The starting design is a nanobody that sits against a PilZ domain-containing protein from a Nitrospirota bacterium. Every structure and binding change described here is a computational prediction rather than an observation.

Target sequence: MDRRQHRRVPVCYLSTFSTEKKTVGNAVVLDISLGGCRVHSIALVDPGTQVDLQIALPNQPVPFAVKRALVRWARRREFGVSFMSLRPEEQESLRRLMLSARAREPIFSAGV

Starting nanobody: EVQLVESGGGLVQAGDSLRLSCTASGRTSNIIGWAWFRQAPGKEREFVSVISLEDGLTDYADSVRGRFSISADSAKNTVYLQMNSLKPEDTAVYYCAVWARGRGSGRGSPPLSVHWGQGTQVTVSS

Folding the sequences together gives this model.
């Protein structure tokens, strides 16, 4: 098995985030892995900030929610987060996403 | 349920301008932001532009910054993408998308929902 299990898949998922200071932002998830994601955001966040994310996934009417993601870096209008405390059911949902979210998946597949 | 219809695509020459529109219908009162994306043949889908309705802030991908302008008319439930100084590299299907807050049960954190248009073709010939 490849020791780089946190393969990042390029995606274009719409999302929102919020911080402990009640900042809320619209965001676009640009890539995602089992351990985190890279996000485009107009609102600036500092490294070390914890955010709650909601990510709209294809074919799912309920957004994928990640609590306590940690901002690891921020540059220009992007930031990267680590998923710090995924519950087992959240990990399994993300694993299924990674299996179905191959590169070149249409952004809006079944999003009606 | 929000439905999105893009329009304004077409065939133009390099250096031309084109204005895309995207109009939302259905439950539009809970829209909180709009975005444009594009996908060229054989390439990955990429972000183009975003506007947040909560604060009016906008952003653009580096490849279009300074040439494209996003704006919204909330009274018409419409977002626009003004595309100036078009290049052959801008050839793609352009998609609009919205963030919306779903209906809550009276709780303060209604779920995120997203809606996508079917896309409009833009072709820029040299």
């Amino acid at each position: 098995m490849d020791r780089r299990q946190h393969r990042r898949v390029p995606v274009c998922y719409l999302s929102t985030f919020s911080t402990e200071k009640k900042t809320v932002g619209n965001a676009v998830v640009l890539d995602i892995s089992l351990g985190g994601c890279r996000v485009h955001s107009i609102a600036l966040v500092d490294p070390g900030t914890q955010v709650d994310l909601q990510i709209a996934l294809p074919n799912q009417p309920v957004p994928f929610a990640v609590k306590r993601a940690l901002v690891r870096w921020a540059r220009r209008r992007e930031f990267g987060v680590s998923f710090m405390s995924l519950r087992p059911e959240e990990q399994e949902s993300l694993r299924r996403l990674m299996l179905s979210a191959r590169a070149r998946e249409p952004i809006f597949s079944a999003g009606v | 349920e929000v439905q999105l219809v893009e329009s304004g695509g077409g065939l133009v020459q390099a250096g031309d301008s084109l204005r895309l529109s995207c109009t939302a219908s259905g439950r539009t009162s809970n829209i909180i932001g709009w975005a444009w994306f594009r996908q060229a043949p054989g390439k990955e889908r990429e972000f183009v532009s975003v506007i947040s309705l909560e604060d009016g802030l906008t952003d653009y991908a580096d490849s279009v910054r300074g040439r494209f302008s996003i704006s919204a008319d909330s009274a018409k439930n419409t977002v626009y993408l003004q595309m100036n100084s078009l290049k052959p590299e801008d050839t793609a299907v352009y998609y609009c998308a919205v963030w919306a807050r779903g209906r809550g049960s009276g709780r303060g954190s209604p779920p995120l929902s997203v809606h996508w248009g079917q896309g409009t073709q833009v072709t820029v010939s040299s």

Residues are numbered sequentially along each chain, not by an antibody scheme. The binder's CDR3 residue Trp99 lies across the target's Leu14, Asn26, Ala27 and Val28, with the binder's framework residues Phe37 and Trp116 also covering Leu14. Further along CDR3, Leu112 and Val114 meet the target around Gln54 and Ala56, while CDR2 faces the target's His40, Ile42 and Arg77. This is the first working design, the one each mutant is built from and compared with until a better one replaces it.

## Positions 100 and 114

In CDR3, the binder's Ala100 has no lasting contact, while Val114 rests on the target's Leu14 and Ala56. Do Ala100→Ser and Val114→Leu make a worse binder?

Yes, predicted binding is far worse, with no reliable placement on the target. Leucine may fit poorly where the shorter valine sat, though serine could also disturb the loop.

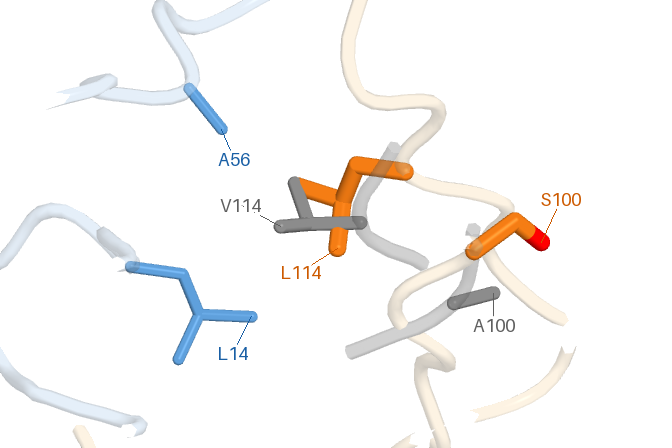
Val114→Leu and Ala100→Ser near the target's Leu14 and Ala56, with old side chains gray, new ones orange and target residues blue. Throughout, dashed lines are the polar contacts of just the one model drawn; only those that persist from model to model count as bonds in the text.

## Positions 59 and 99

The binder's Asp59 hydrogen-bonds to the target's His40, touches Ile42 and forms a salt bridge with Arg77. Its Trp99 hydrogen-bonds to the backbone of the target's Ser15 and Ala27. Does binding rise after Asp59→Asn and Trp99→Gln?

No, computed binding falls sharply and the pose becomes uncertain. Losing the charge, the broad aromatic ring or both could explain it.

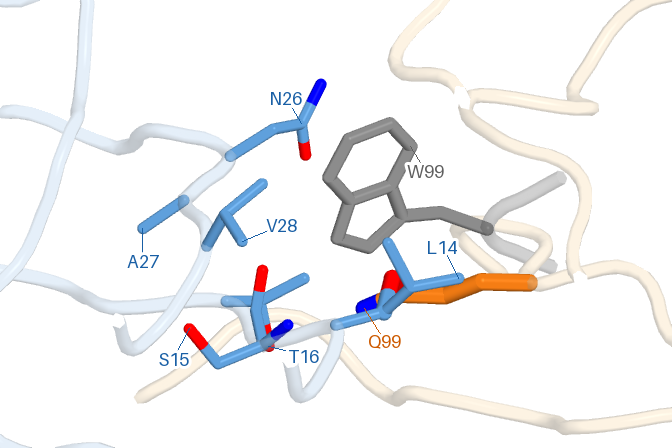
Trp99→Gln beside the target's Leu14, Ser15, Asn26, Ala27 and Val28.

## Positions 52, 58 and 59

In CDR2, Ser52 grazes the target's Asn26, Thr58 grazes its Ile42 and Arg77, and Asp59 holds the salt bridge. Is a mutant with Ser52→Thr, Thr58→Leu and Asp59→Tyr worth making for tighter binding?

Probably not; predicted binding looks about the same, and the working design stays. The binder adopts a different pose, with Tyr59 on the target's Cys12, Thr52 brushing its Val28 and Leu58 free. Another arrangement can apparently compensate for the lost salt bridge.

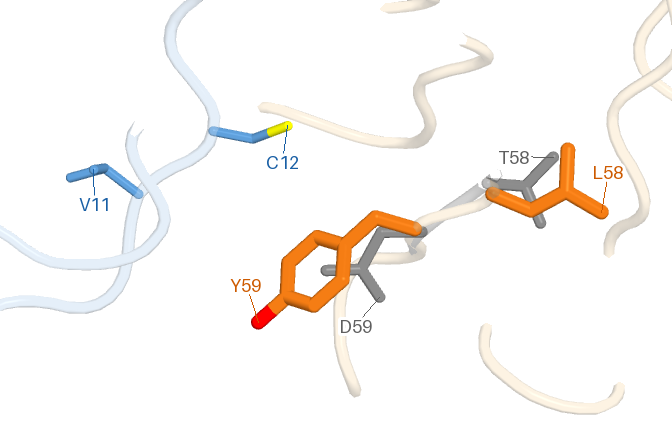
Asp59→Tyr and Thr58→Leu with the target's Val11 and Cys12, the old binder overlaid on the new pose.

## Positions 57, 58 and 59

The binder's Leu57 leans on the target's Ile42, just before Thr58 and the salt-bridging Asp59. Do Leu57→His, Thr58→Ile and Asp59→Ser sacrifice binding strength?

Yes, much of the predicted strength goes, and no dependable pose emerges. Serine is short and uncharged, so it probably cannot hold the target's Arg77, and here nothing seems to compensate.

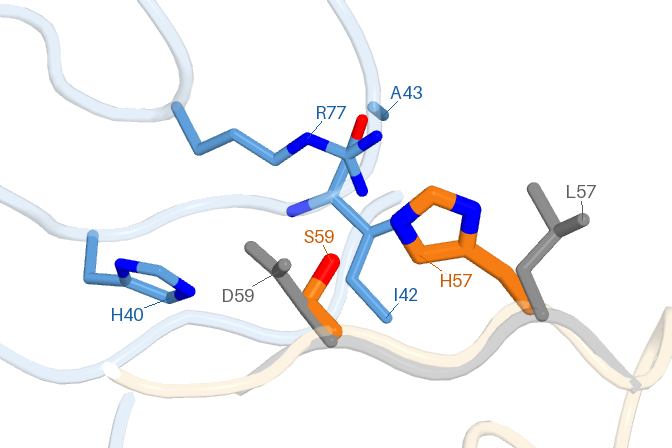
Asp59→Ser and Leu57→His, overlaid on the earlier pose near the target's His40, Ile42 and Arg77.

## Positions 59 and 112

The binder's Leu112 nestles among the target's Ser15, Thr16, Gln54 and Pro63, its backbone bonded to Gln54. Does Leu112→His, with Asp59→Ser at the salt bridge, give better affinity?

No, modelled affinity is far poorer, and the complex is ill-defined. A rigid polar ring may fit this spot badly, but the lost charge could matter as much.

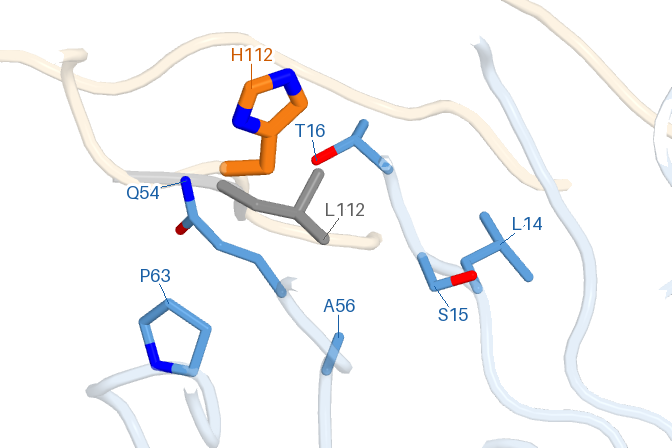
Leu112→His, overlaid on the earlier pose among the target's Ser15, Thr16, Gln54 and Pro63.

## Positions 97 and 99

The binder's Ala97 just reaches the target's Leu14, which Trp99 covers. Which way do Ala97→Tyr and Trp99→Asn push binding?

Steeply downward, in a prediction that settles on no pose. Asparagine probably leaves the hydrophobic surface uncovered, and tyrosine may crowd it.

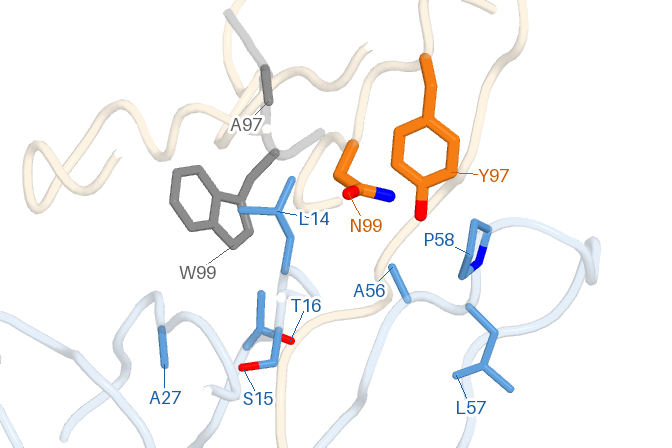
Trp99→Asn and Ala97→Tyr near the target's Leu14, Ser15, Ala27 and Ala56.

## Positions 33 and 52

Gly33 in CDR1 and Ser52 in CDR2 both skim the target's Asn26. Do Gly33→Phe and Ser52→Asp make a worse binder?

No, it is predicted to bind better and becomes the working design. Phe33 lies over the target's Val24, Gly25 and Asn26, while Asp52 brushes its Lys22. The pose shifts: the binder's Ser109 and Pro110 gain hydrogen bonds to the target's Ser18 and Gln54, while Ile32 and Trp99 lose theirs to its Asn26 and Ala27. Added packing or an acid near lysine could be responsible.

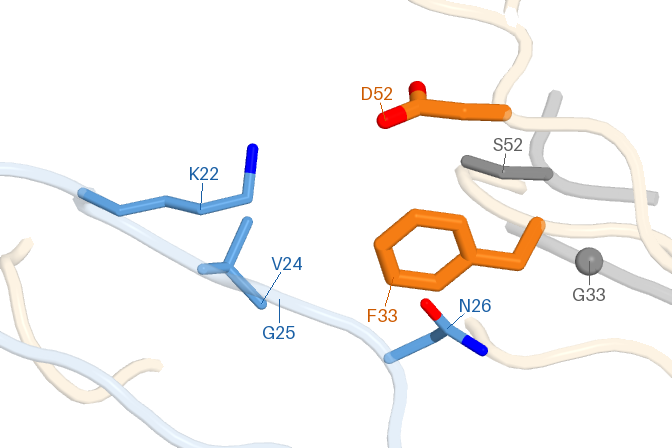
Gly33→Phe and Ser52→Asp with the target's Lys22, Val24, Gly25 and Asn26.

## Positions 32, 58 and 59

The binder's Ile32, in CDR1, now touches the target's Val24; Thr58 grazes its Ile42, and Asp59 still pairs with its Arg77. Does binding rise after Ile32→Val, Thr58→Lys and Asp59→Pro?

No, predicted binding plunges, leaving no trustworthy pose. Proline removes the acid and may distort the backbone, while lysine could repel the target's arginine.

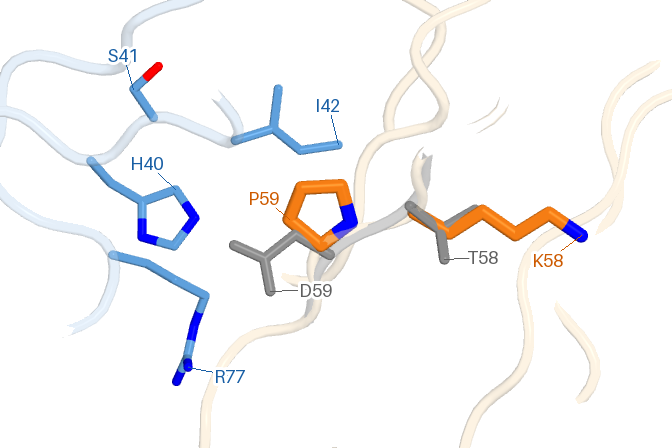
Asp59→Pro and Thr58→Lys, overlaid on the earlier pose near the target's His40, Ile42 and Arg77.

## Positions 59, 99 and 108

The binder's Asp59 and Trp99 still grip the target's Arg77 and Leu14, while Gly108 in CDR3 has no steady partner. Is the Asp59→Ser, Trp99→Tyr and Gly108→Gln mutant worth making?

No, it is expected to bind far worse and cannot be reliably placed. Tyrosine is aromatic but may not reproduce tryptophan's bond to the target's Ser15, and the salt bridge goes too.

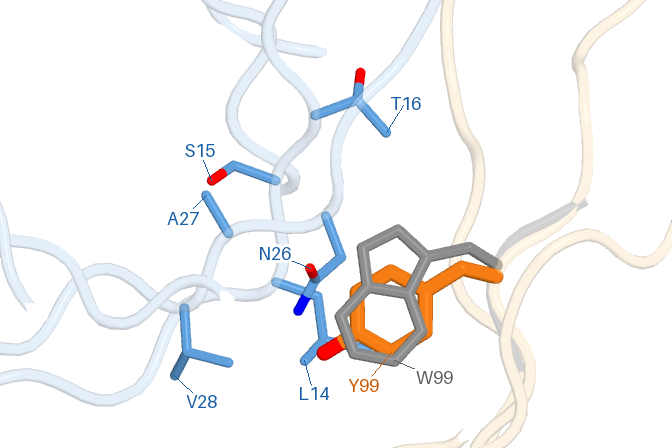
Trp99→Tyr, overlaid on the earlier pose beside the target's Leu14, Ser15, Asn26 and Val28.

## Positions 109 and 114

The binder's Ser109 hydrogen-bonds to the target's Ser18, and Val114 touches its Leu14 and Ala56. Do Ser109→Thr and Val114→Ala sacrifice strength?

Yes, computed strength drops greatly and the pose is unresolved. Threonine keeps a hydroxyl, so a gap left by alanine seems the likelier cause.

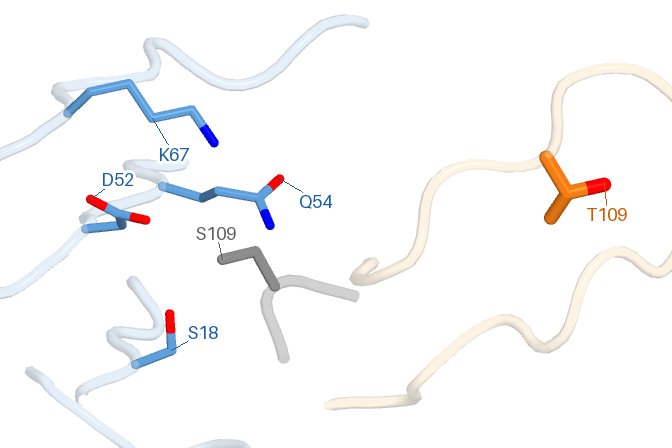
Ser109→Thr, overlaid on the earlier pose near the target's Ser18, Asp52, Gln54 and Lys67.

## Positions 59, 112 and 114

The binder's Leu112 and Val114 both reach the target's Ala56, away from Asp59's salt bridge. Do Asp59→Leu, Leu112→Met and Val114→Asp give better affinity?

No, predicted affinity is much poorer, without a clear pose. Placing an acid against the target's hydrophobic Leu14 while removing one beside its Arg77 probably mismatches both sites.

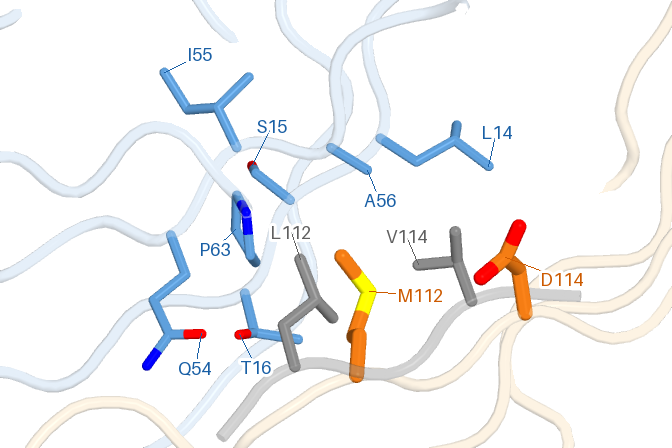
Leu112→Met and Val114→Asp near the target's Leu14, Gln54, Ala56 and Pro63.

## Positions 57, 99 and 110

The binder's Leu57 meets the target's Ile42, Trp99 covers its Leu14, and Pro110 touches its Val24 and bonds to its Gln54. Which way do Leu57→Tyr, Trp99→Leu and Pro110→Gln push binding?

Far downward in the model, which cannot settle the complex. Leucine is hydrophobic but lacks tryptophan's breadth and hydrogen-bond donor, and losing proline may loosen CDR3.

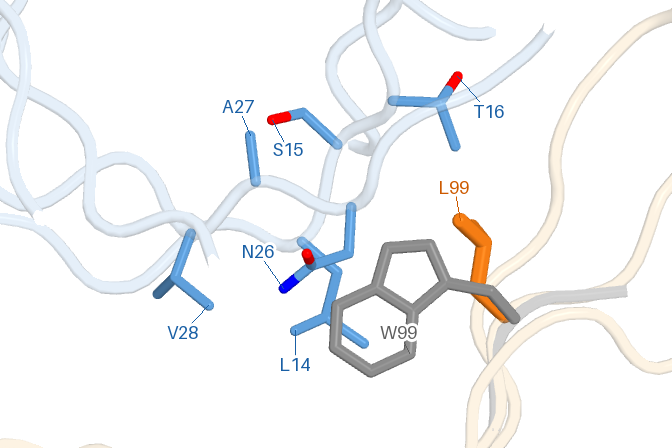
Trp99→Leu, overlaid on the earlier pose beside the target's Leu14, Ser15, Asn26 and Val28.

## Positions 52, 110 and 111

The binder's Asp52 brushes the target's Lys22, and Pro111 skims its Gln54, to which Pro110's backbone bonds. Do Asp52→Tyr, Pro110→Leu and Pro111→Val make a worse binder?

Yes, predicted binding is much worse and the placement doubtful. Removing both prolines may unsettle the loop, though the lost acid could contribute.

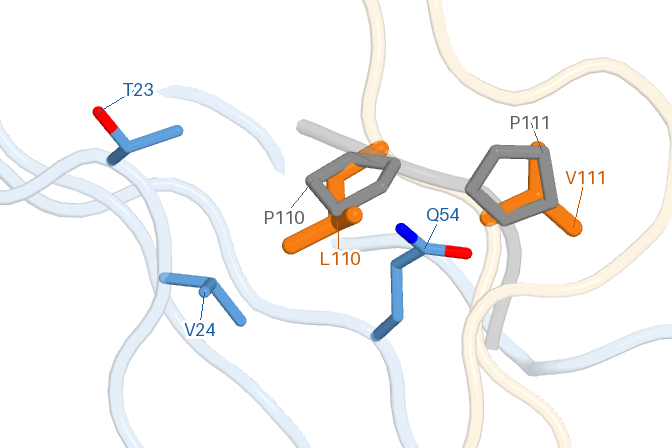
Pro110→Leu and Pro111→Val, overlaid on the earlier pose near the target's Thr23, Val24 and Gln54.

## Positions 50, 59 and 109

The binder's Val50 and salt-bridging Asp59 both touch the target's Ile42, while Ser109 bonds to its Ser18. Does binding rise after Val50→Ala, Asp59→Glu and Ser109→Arg?

No, modelled binding falls heavily, with no convincing pose. Glutamate keeps the charge, so its extra length, alanine's reduced packing or arginine's bulk may be responsible.

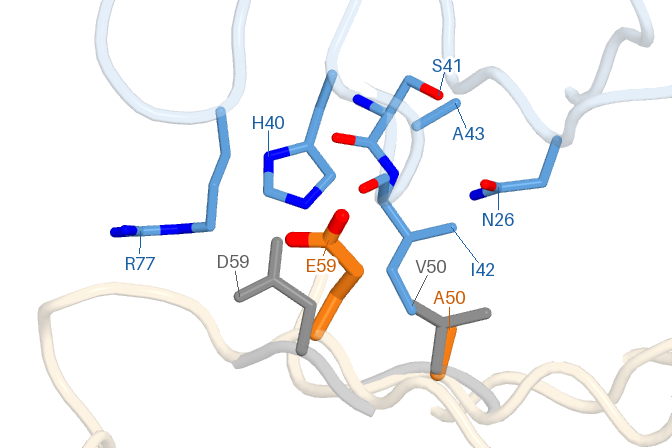
Asp59→Glu and Val50→Ala, overlaid on the earlier pose near the target's His40, Ile42 and Arg77.

## Positions 33, 57 and 111

The binder's Phe33 covers the target's Val24 to Asn26, Leu57 meets its Ile42, and Pro111 skims its Gln54. Is the Phe33→Gly, Leu57→Arg and Pro111→Leu mutant worth making?

Yes, likely so: predicted binding improves, and this becomes the working design. Leu111 rests on the target's Pro63, Arg57 keeps the Ile42 contact, and Gly33 only grazes its Asn26. The binder's Ile32 and Trp99 regain their hydrogen bonds, while Ser109 loses its own. These restored bonds and leucine's packing may outweigh the lost ring, which is evidently dispensable here.

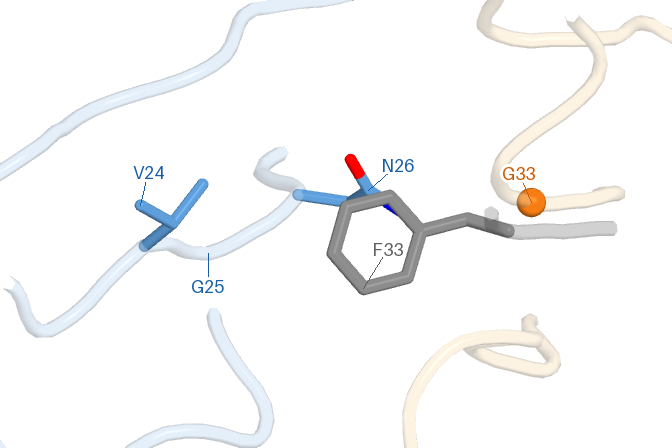
Phe33→Gly beside the target's Val24, Gly25 and Asn26.

## Positions 34 and 108

Neither Trp34 in CDR1 nor Gly108 in CDR3 touches the target consistently. Do Trp34→Met and Gly108→Phe sacrifice strength?

No, predicted strength improves, and both mutations are kept. Phe108 spreads over the target's Gln54, Ala65, Val66 and Lys67. The binder's Arg107 gains a backbone hydrogen bond to that lysine, although it also nears the target's like-charged Arg87. The ring probably helps by covering more surface, but Met34, still out of contact, could act indirectly.

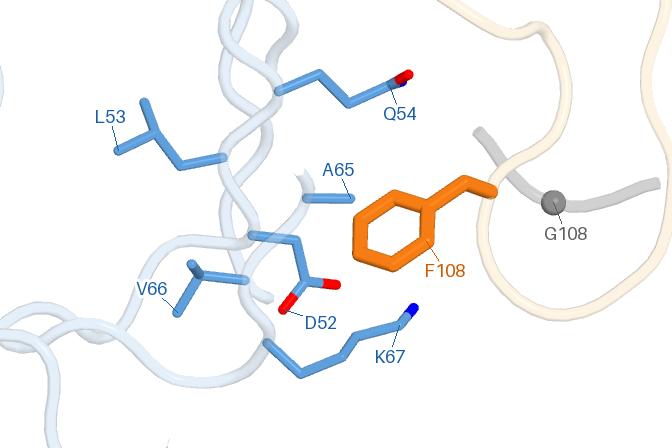
Gly108→Phe against the target's Gln54, Ala65, Val66 and Lys67, the old binder overlaid on the new pose.

## What the predictions favor

This last mutant is the best overall, with a confidently modelled interface and far better predicted binding than the start. It carries Trp34→Met, Ser52→Asp, Leu57→Arg, Gly108→Phe and Pro111→Leu.

Final nanobody: EVQLVESGGGLVQAGDSLRLSCTASGRTSNIIGMAWFRQAPGKEREFVSVIDLEDGRTDYADSVRGRFSISADSAKNTVYLQMNSLKPEDTAVYYCAVWARGRGSGRFSPLLSVHWGQGTQVTVSS

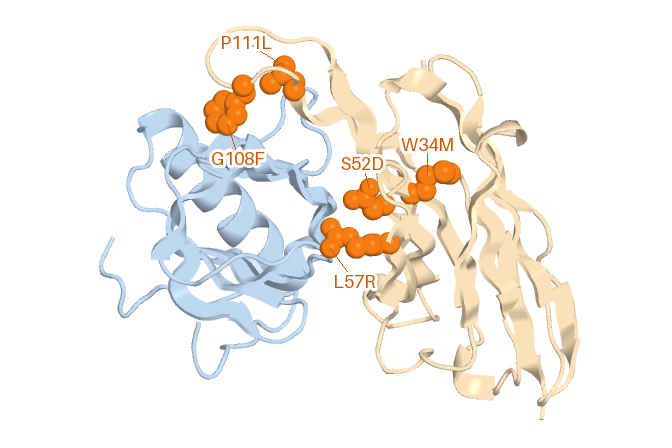
The final complex, with the target pale blue, the binder pale orange and side chains that differ from the start as orange spheres.

Mutations always came in groups, so individual roles remain inferences. The predictions favor a hydrophobic cover over the target's Leu14 and Val28, built from the binder's Phe37, Trp116 and Trp99, the last also bonding to the target's backbone. Beside it, they favor leucine at binder position 112 and valine at 114, against the target's Ala56. In this pose, the target's His40 and Arg77 suit a short acid at binder position 59.

Room for gains seems to lie at the edges, with an aromatic ring at binder position 108 over the target's Ala65 to Lys67, and leucine at 111 against its Pro63. The predictions argue against shrinking Trp99, resizing or charging Val114, replacing Leu112 or Pro110, and giving up Asp59 unless another pose compensates.